User: The target is acylphosphatase from Halomonadaceae.

Target sequence: MRYMQARVIGHVQGVGFRQATAQRARELDVVGYARNCDDGSVEVGMAGSDDNVTTLIDWLETGSPSSRVDQVTSEEIAPQQWSDFQTG

Starting minibinder sequence: SPRMRLTEEQMRRVREAVDYLVLGGDAEKMAEAMAEAMAGAESDEEILHIYNVFLDAMEDKAEALGVSEERIAEMEEEAERFIEGYLRRFRRRQ

This is the structural model for those sequences.
């Protein structure tokens, strides 16, 4: 089980990004969250297999069809107790 | 540059749908406005993108107004019923 947190910078709020991330995460059996940050970025918490978390992080570089992703940074985090993928 | 951009008319219908559901509790009018926003869509991908823009806006508006988590979950269930039905009908027409 790999635990990662990403920060997604760009035009990523109000463009379906959190919802598209949640849909992709569920397809990959990744649990966690996507939330809007006050600075206009989106924070994404992820827990799943190494391969599936890596795949989701790669997808964040693309984002939703209306988004413009300028930068994704990520880091490993301590284990978390998530049971599904939530937005908000 | 975005791969897919909603037109001004599509965004207007999405905002109307959000208001019908969040302010009015009116899932039928929400569904009518969303169907209008989706009317020109040519693929499941386009339909789901418009839907995801709606969900983002709905959650943001509900949270800004202090709507309870329970009520937000109910609105998400109404939205889910809409999109499942819409996609079934769209696919039959293809």
């Amino acid at each position: 089980m790999r635990y990662m947190q990403a920060r997604v910078i760009g035009h990523v709020q109000g463009v379906g990004f959190r919802q598209a991330t949640a849909q992709r995460a569920r397809e990959l059996d990744v649990v966690g969250y996507a939330r809007n940050c006050d600075d206009g970025s989106v924070e994404v918490g992820m827990a799943g297999s190494d391969d599936n978390v890596t795949t989701l992080i790669d997808w964040l570089e693309t984002g939703s069809p209306s988004s413009r992703v300028d930068q994704v940074t990520s880091e490993e985090i301590a284990p978390q107790q998530w049971s599904d993928f939530q937005t908000g | 540059s975005p791969r897919m951009r909603l037109t001004e008319e599509q965004m207007r219908r999405v905002r109307e749908a959000v208001d019908y559901l969040v302010l009015g509790g009116d899932a039928e009018k929400m569904a009518e406005a969303m169907a209008e926003a989706m009317a020109g869509a040519e693929s499941d991908e386009e339909i789901l993108h418009i839907y995801n823009v709606f969900l983002d806006a709905m959650e943001d508006k509900a949270e800004a107004l202090g709507v309870s988590e329970e009520r937000i979950a109910e609105m998400e269930e109404e939205a889910e019923r809409f999109i499942e039905g819409y996609l079934r009908r769209f696919r039959r027409r293809q």

All structures and binding effects discussed here are predictions, and none has been measured. In the first round, what does V53T in the binder's third helix do?

Model: V53T greatly reduces predicted binding. The binder's V53 rests against the target's V15, and with threonine the model finds no reliable bound arrangement. Threonine is about the size of valine but has a hydroxyl in place of a methyl, which suggests that this spot needs a nonpolar surface. The starting design remains the baseline.

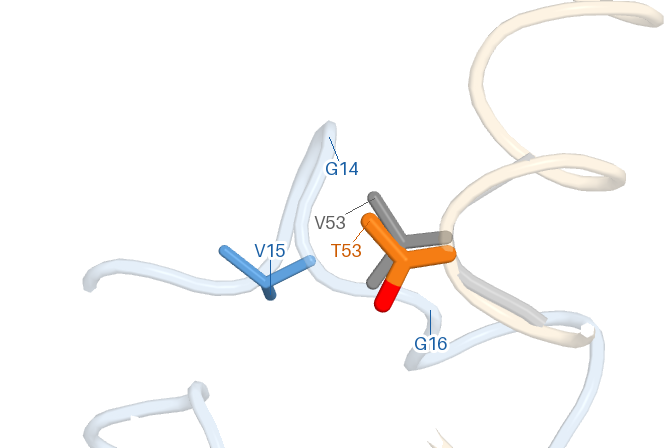
V53T beside target G14, V15 and G16, with the old side chain in gray, the new one in orange and target residues in blue. Here and below, any dashes link polar atoms that lie close in one sampled model; some don't hold up in repeat predictions, and the text doesn't count them.

User: What about D60E, further along that helix?

Model: Predicted binding is weaker with D60E, so it is dropped. The binder's D60 forms a salt bridge with target R18, whereas E60 hydrogen-bonds to target N36 instead. Binder D56 also changes partners, gaining the backbone of target G14 and V15 and losing that of F17. The charge is the same, so the longer side chain probably places it less well for R18.

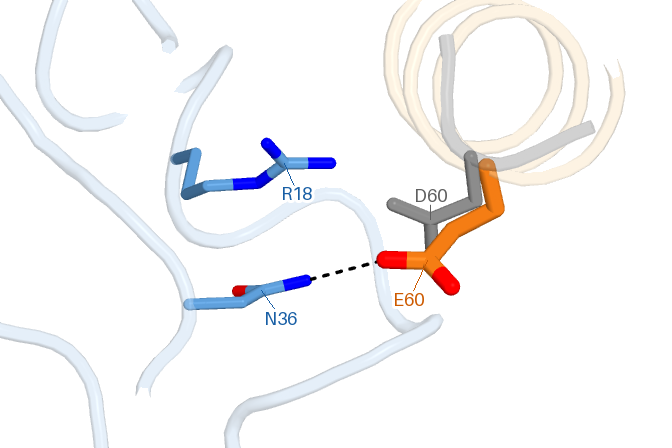
D60E with target R18 and N36.

User: How does D56N, also in helix 3, fare?

Model: D56N is predicted to diminish binding severely. The binder's D56 lies against target G16, hydrogen-bonds to the backbone of G16 and F17, and engages R18 through a salt bridge and a backbone hydrogen bond. With asparagine, the binder cannot be placed with confidence. The shape is similar but the charge is gone, so the carboxylate seems important next to these backbone amides and the arginine. D56 stays.

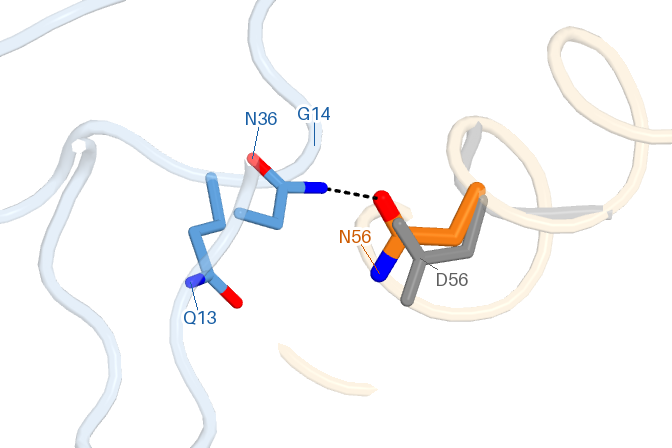
D56N with target Q13, G14 and N36, the old binder laid onto the new pose.

User: The next round combines R3K, in the binder's N-terminal loop, with V53Y. What happens?

Model: The pair is far less likely to bind, by the model, and neither substitution is kept. In the baseline, binder R3 hydrogen-bonds to the backbone of target T62 and G63, and both leans on P65 and pairs with its backbone, while binder V53 meets target V15. The variant has no dependable pose. Lysine may not reproduce arginine's hydrogen bonds, and tyrosine may be too large beside V15, but their effects cannot be separated.

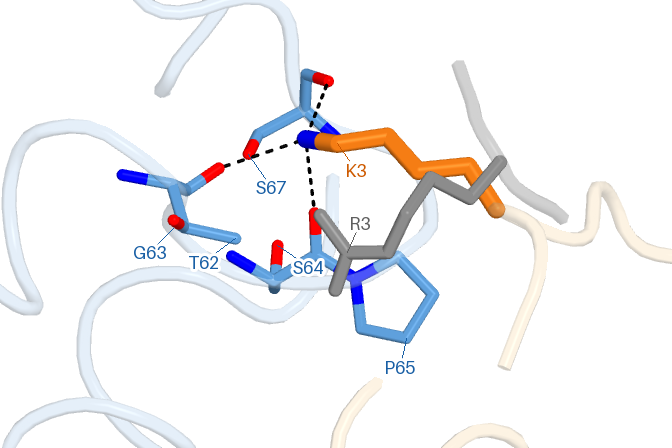
R3K near target T62, G63, S64 and P65.

User: And E63R in helix 3 together with F90W in helix 4?

Model: Predicted binding is improved, and both enter the baseline. The binder's E63 only grazes target G88, while R63 hydrogen-bonds to the backbone of target T87, despite bringing a positive charge close to target R18. Binder position 90 has no lasting target contact as either residue. The new hydrogen bond is a plausible contributor, but neither substitution is tested alone, so the gain belongs to the pair.

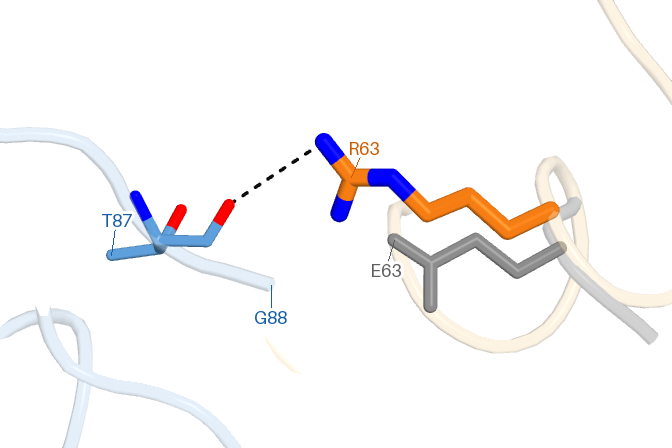
E63R beside target T87 and G88.

User: What does N52F in helix 3 do on that baseline?

Model: N52F is predicted to boost binding and is carried forward. The binder's N52 touches target Q19 and hydrogen-bonds to Q23. Phenylalanine gives up that bond but lies across Q19, A20 and Q23 on the target helix. Covering this surface with a broad, flat ring appears to be worth more than the polar contact.

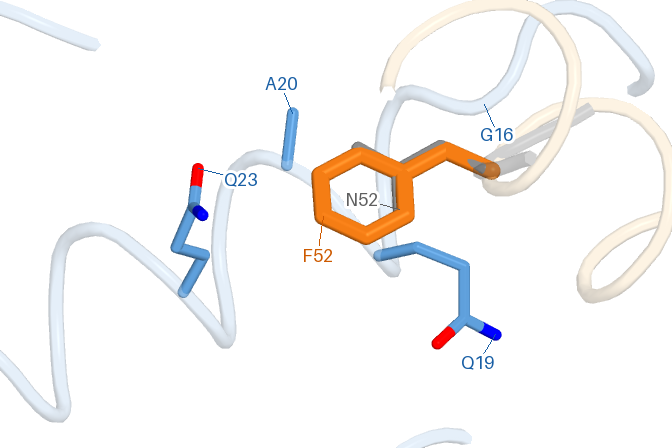
N52F with target G16, Q19, A20 and Q23.

User: How about H49N, a turn earlier in the helix?

Model: Predicted binding is stronger with H49N, which joins the baseline. The binder's H49 sits against target P65 and S66 and hydrogen-bonds to both the side chain and backbone of S66. N49 keeps the P65 contact and the bond to the serine side chain. Meanwhile, binder E45 reaches target P65, and binder F52 reaches target G16. The smaller residue may let the helix settle closer.

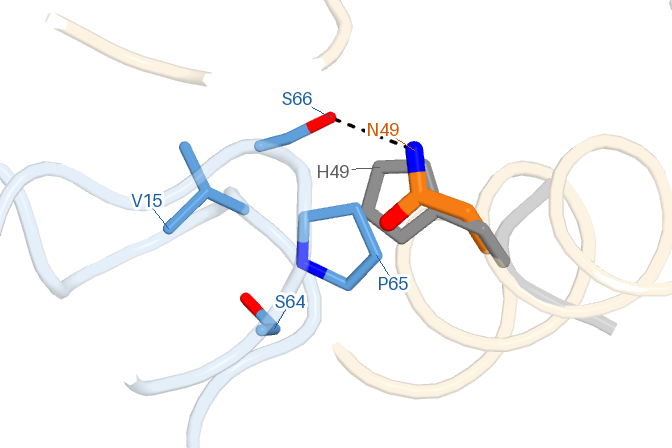
H49N near target V15, S64, P65 and S66.

User: What if the same position becomes tyrosine, N49Y?

Model: N49Y makes predicted binding much weaker, so N49 stays. Tyrosine still touches target P65, but the hydrogen bond to target S66 disappears, as does binder E45's contact with P65. New hydrogen bonds from binder D56 and D60 to target R18 and N36, respectively, do not compensate. This fits a preference for a compact polar residue that can bond to the serine.

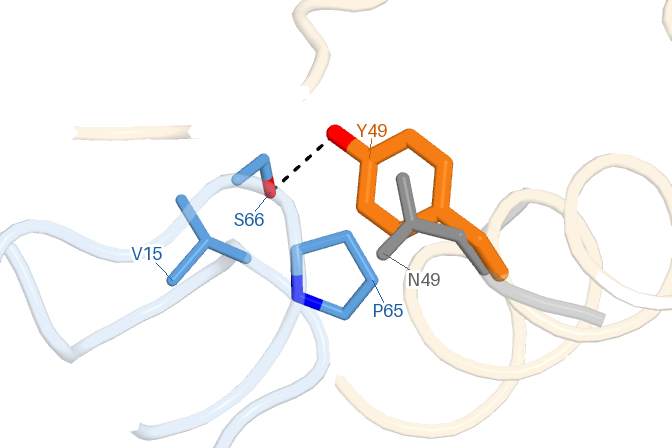
N49Y with target V15, P65 and S66.

User: What is the result of D56H?

Model: Predicted binding is sharply reduced, and D56H is discarded. In the current baseline, binder D56 nestles against target G16, bonds to its backbone and pairs with the charge of R18. Histidine yields no convincing complex. It is bulkier and lacks the negative charge, and either difference could be responsible.

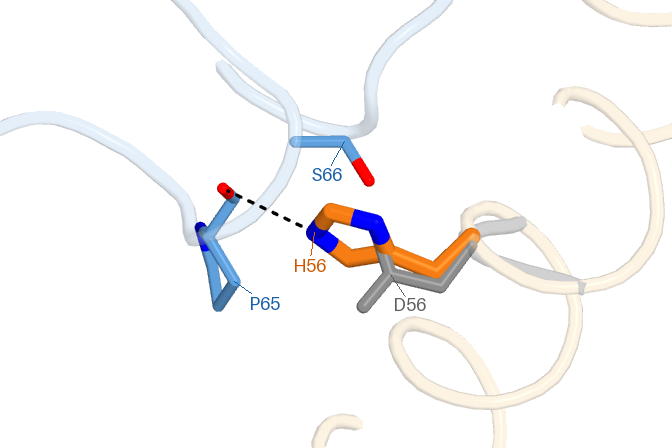
D56H with target P65 and S66, the old binder laid onto the new pose.

User: And D56S, combined with L6F in the binder's N-terminal loop?

Model: Together they reduce predicted binding, so the baseline holds. Binder position 6 only brushes target S66, whether leucine or phenylalanine. The binder's S56 hydrogen-bonds to target R18 but loses the salt bridge and the contacts with target G16. A small polar residue may partly stand in for aspartate, although an effect of L6F cannot be excluded.

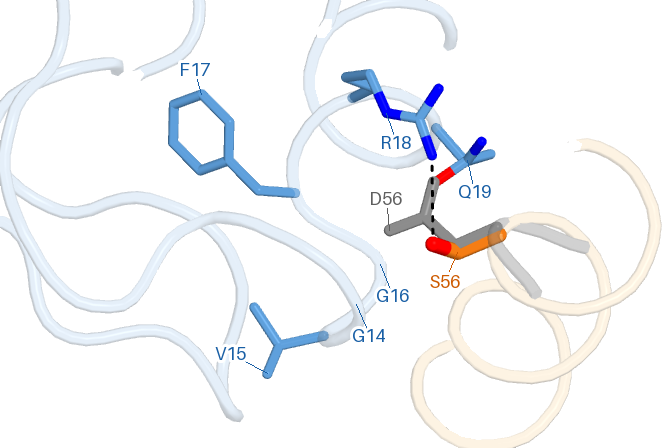
D56S beside the target stretch from G14 to Q19.

User: What comes of P2I, in that same loop, with F52V?

Model: This combination is predicted to diminish binding greatly and is not adopted. The binder's P2 rests on target S66 and S67, and its F52 spans target G16, Q19, A20 and Q23. After the substitutions, the model cannot settle on a docking. Losing proline may loosen the loop, and valine may cover too little of the target helix, but this round does not tell which matters more.

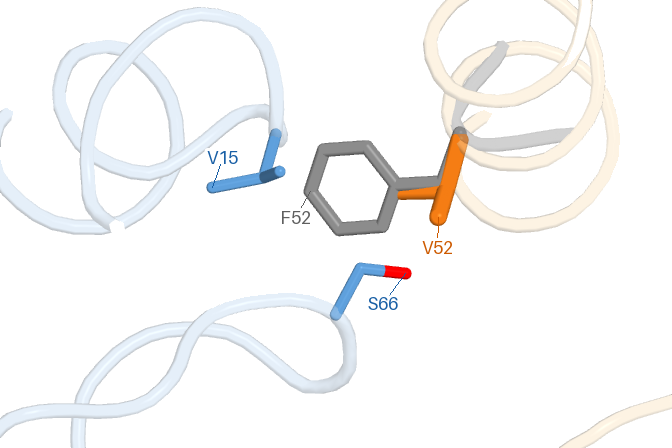
F52V with target V15 and S66, the old binder laid onto the new pose.

User: What about F52R on its own?

Model: F52R leaves the design much less likely to bind, by the model. The ring's packing from target G16 to Q23 gives way to an uncertain placement of the whole binder. Arginine is long enough, but a flexible, charged chain is probably a poor substitute for a rigid ring on this patch. F52 is retained.

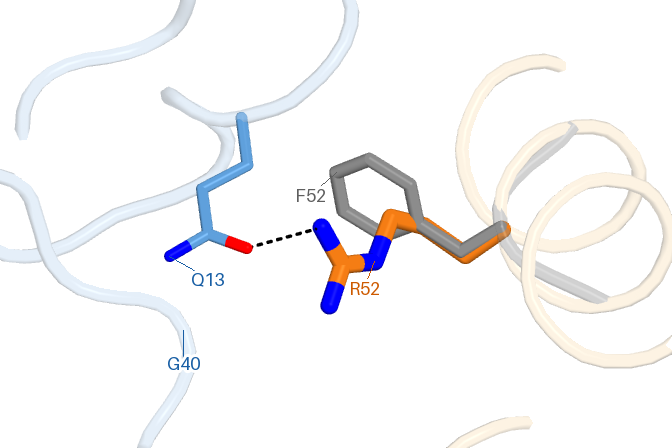
F52R with target Q13 and G40, the old binder laid onto the new pose.

User: And F52H?

Model: Predicted binding is essentially unchanged. Like phenylalanine, histidine covers target G16, Q19, A20 and Q23, and it adds a hydrogen bond to Q23. Binder D56 also gains a backbone hydrogen bond with target R18. These additions bring no clear advantage, which suggests that the flat ring is the main requirement and that it can be polar. The baseline keeps F52.

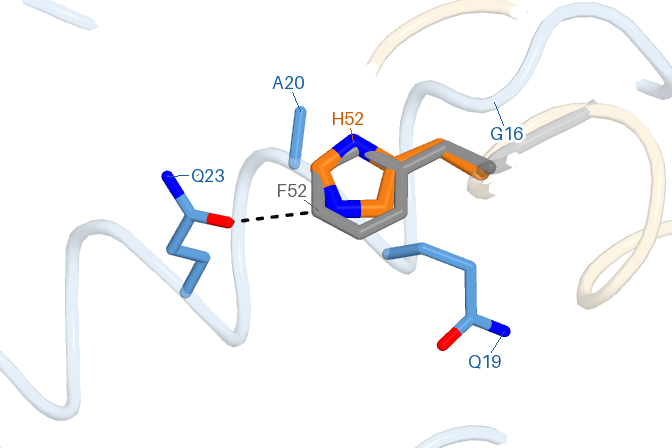
F52H against target G16, Q19, A20 and Q23.

User: How does F52I compare with the baseline?

Model: Predicted binding is far weaker with F52I, and it is set aside. Isoleucine still meets target G16 and Q19 but misses A20 and Q23, and binder E45 loses touch with target P65. Being hydrophobic seems insufficient here, as a branched chain does not cover the surface that a ring does.

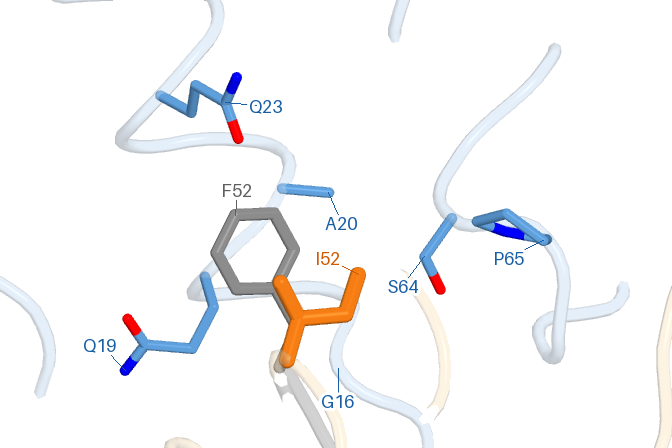
F52I with target G16, Q19, A20, Q23 and P65.

User: What does M4L do in the binder's N-terminal loop?

Model: M4L leaves predicted binding about the same. Both residues lie against target P65 and use their backbone to hydrogen-bond with P65 and S66. Main-chain bonds do not require a particular side chain, which may explain why a similarly sized nonpolar residue serves equally well. M4 stays in the baseline.

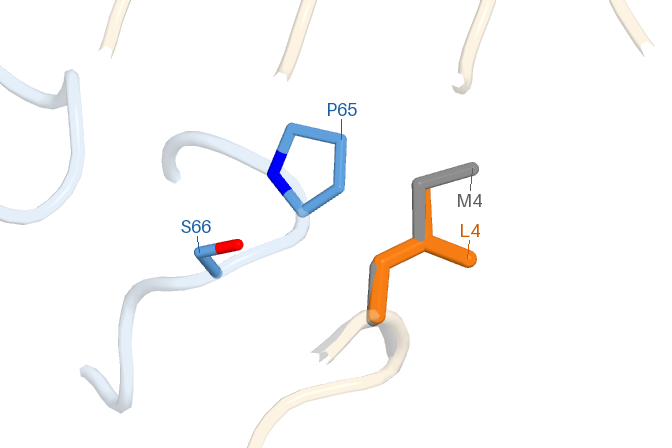
M4L beside target P65 and S66.

User: What happens with D56A and R63D together?

Model: Predicted binding is heavily reduced, so neither is kept. The binder adopts a different pose, in which its A56 only skims target S66, without aspartate's contacts to target G16 and R18. Binder D63 loses arginine's bond to the target T87 backbone and finds no stable partner. Removing the positive charge near R18 does not rescue the design, though the loss cannot be assigned to either substitution alone.

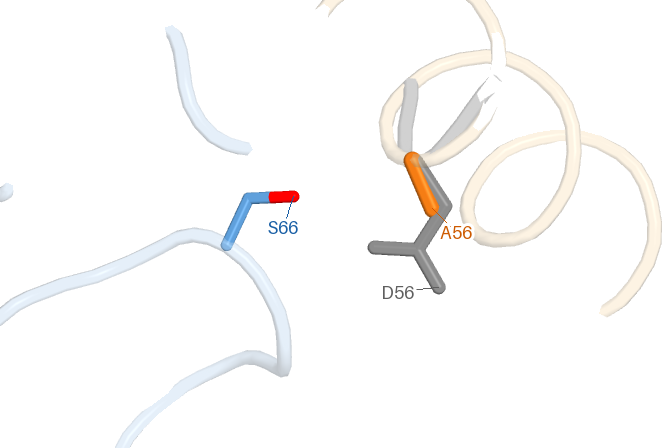
D56A with target S66, the old binder laid onto the new pose.

User: And D56I alone?

Model: D56I is predicted to diminish binding by a wide margin, and the baseline stands. The binder again docks differently, with its I56 against target P65 instead of G16 and R18. Isoleucine's side chain can neither accept a hydrogen bond nor pair with arginine, so it probably cannot anchor the helix at the original site.

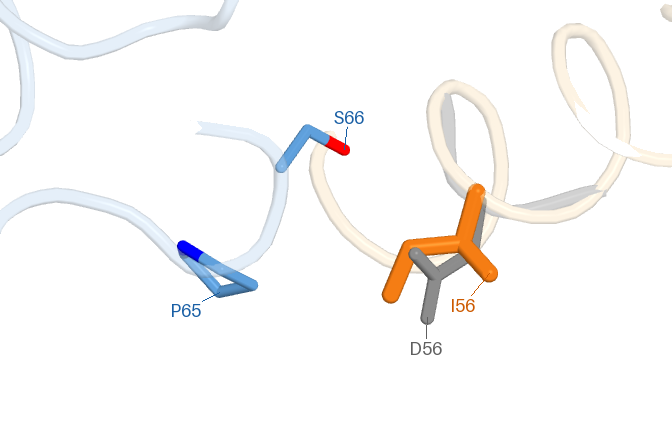
D56I with target P65 and S66, the old binder laid onto the new pose.

User: Which design is best overall?

Model: It is the baseline carrying H49N, N52F, E63R and F90W. Its predicted binding is much stronger than that of the starting design, and its interface is modelled with confidence.

Final sequence: SPRMRLTEEQMRRVREAVDYLVLGGDAEKMAEAMAEAMAGAESDEEILNIYFVFLDAMEDKARALGVSEERIAEMEEEAERFIEGYLRRWRRRQ

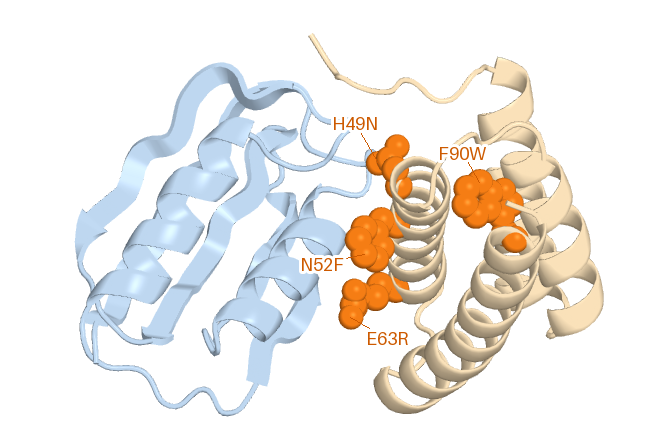
The whole final complex, with the target in pale blue, the binder in pale orange and side chains that differ from the start as orange spheres.

User: What does this target want from a binder?

Model: The predictions favor a helix anchored by aspartate at binder position 56, where a short, negative side chain meets the target's G16 backbone and R18. Aspartate is also preferred over glutamate at binder position 60, facing the same arginine. Binder position 52 favors a flat ring, phenylalanine or histidine, across target G16, Q19, A20 and Q23. Small, nonpolar valine suits binder position 53 against target V15, and compact, polar asparagine suits position 49 beside target P65 and S66.

Around this core, binder R63 reaches the target's T87 backbone, though its predicted benefit is seen only together with W90. Binder E45, L55 and E59 also make contacts, but their preferences are untested. The binder's loop residues 2 to 4 follow target P65 to S67, partly through backbone bonds, and position 4 accepts methionine or leucine.

On the binder, the predictions argue against replacing D56, lengthening D60, making position 53 polar, putting tyrosine at 49, or trading the ring at 52 for a branched or long, charged side chain.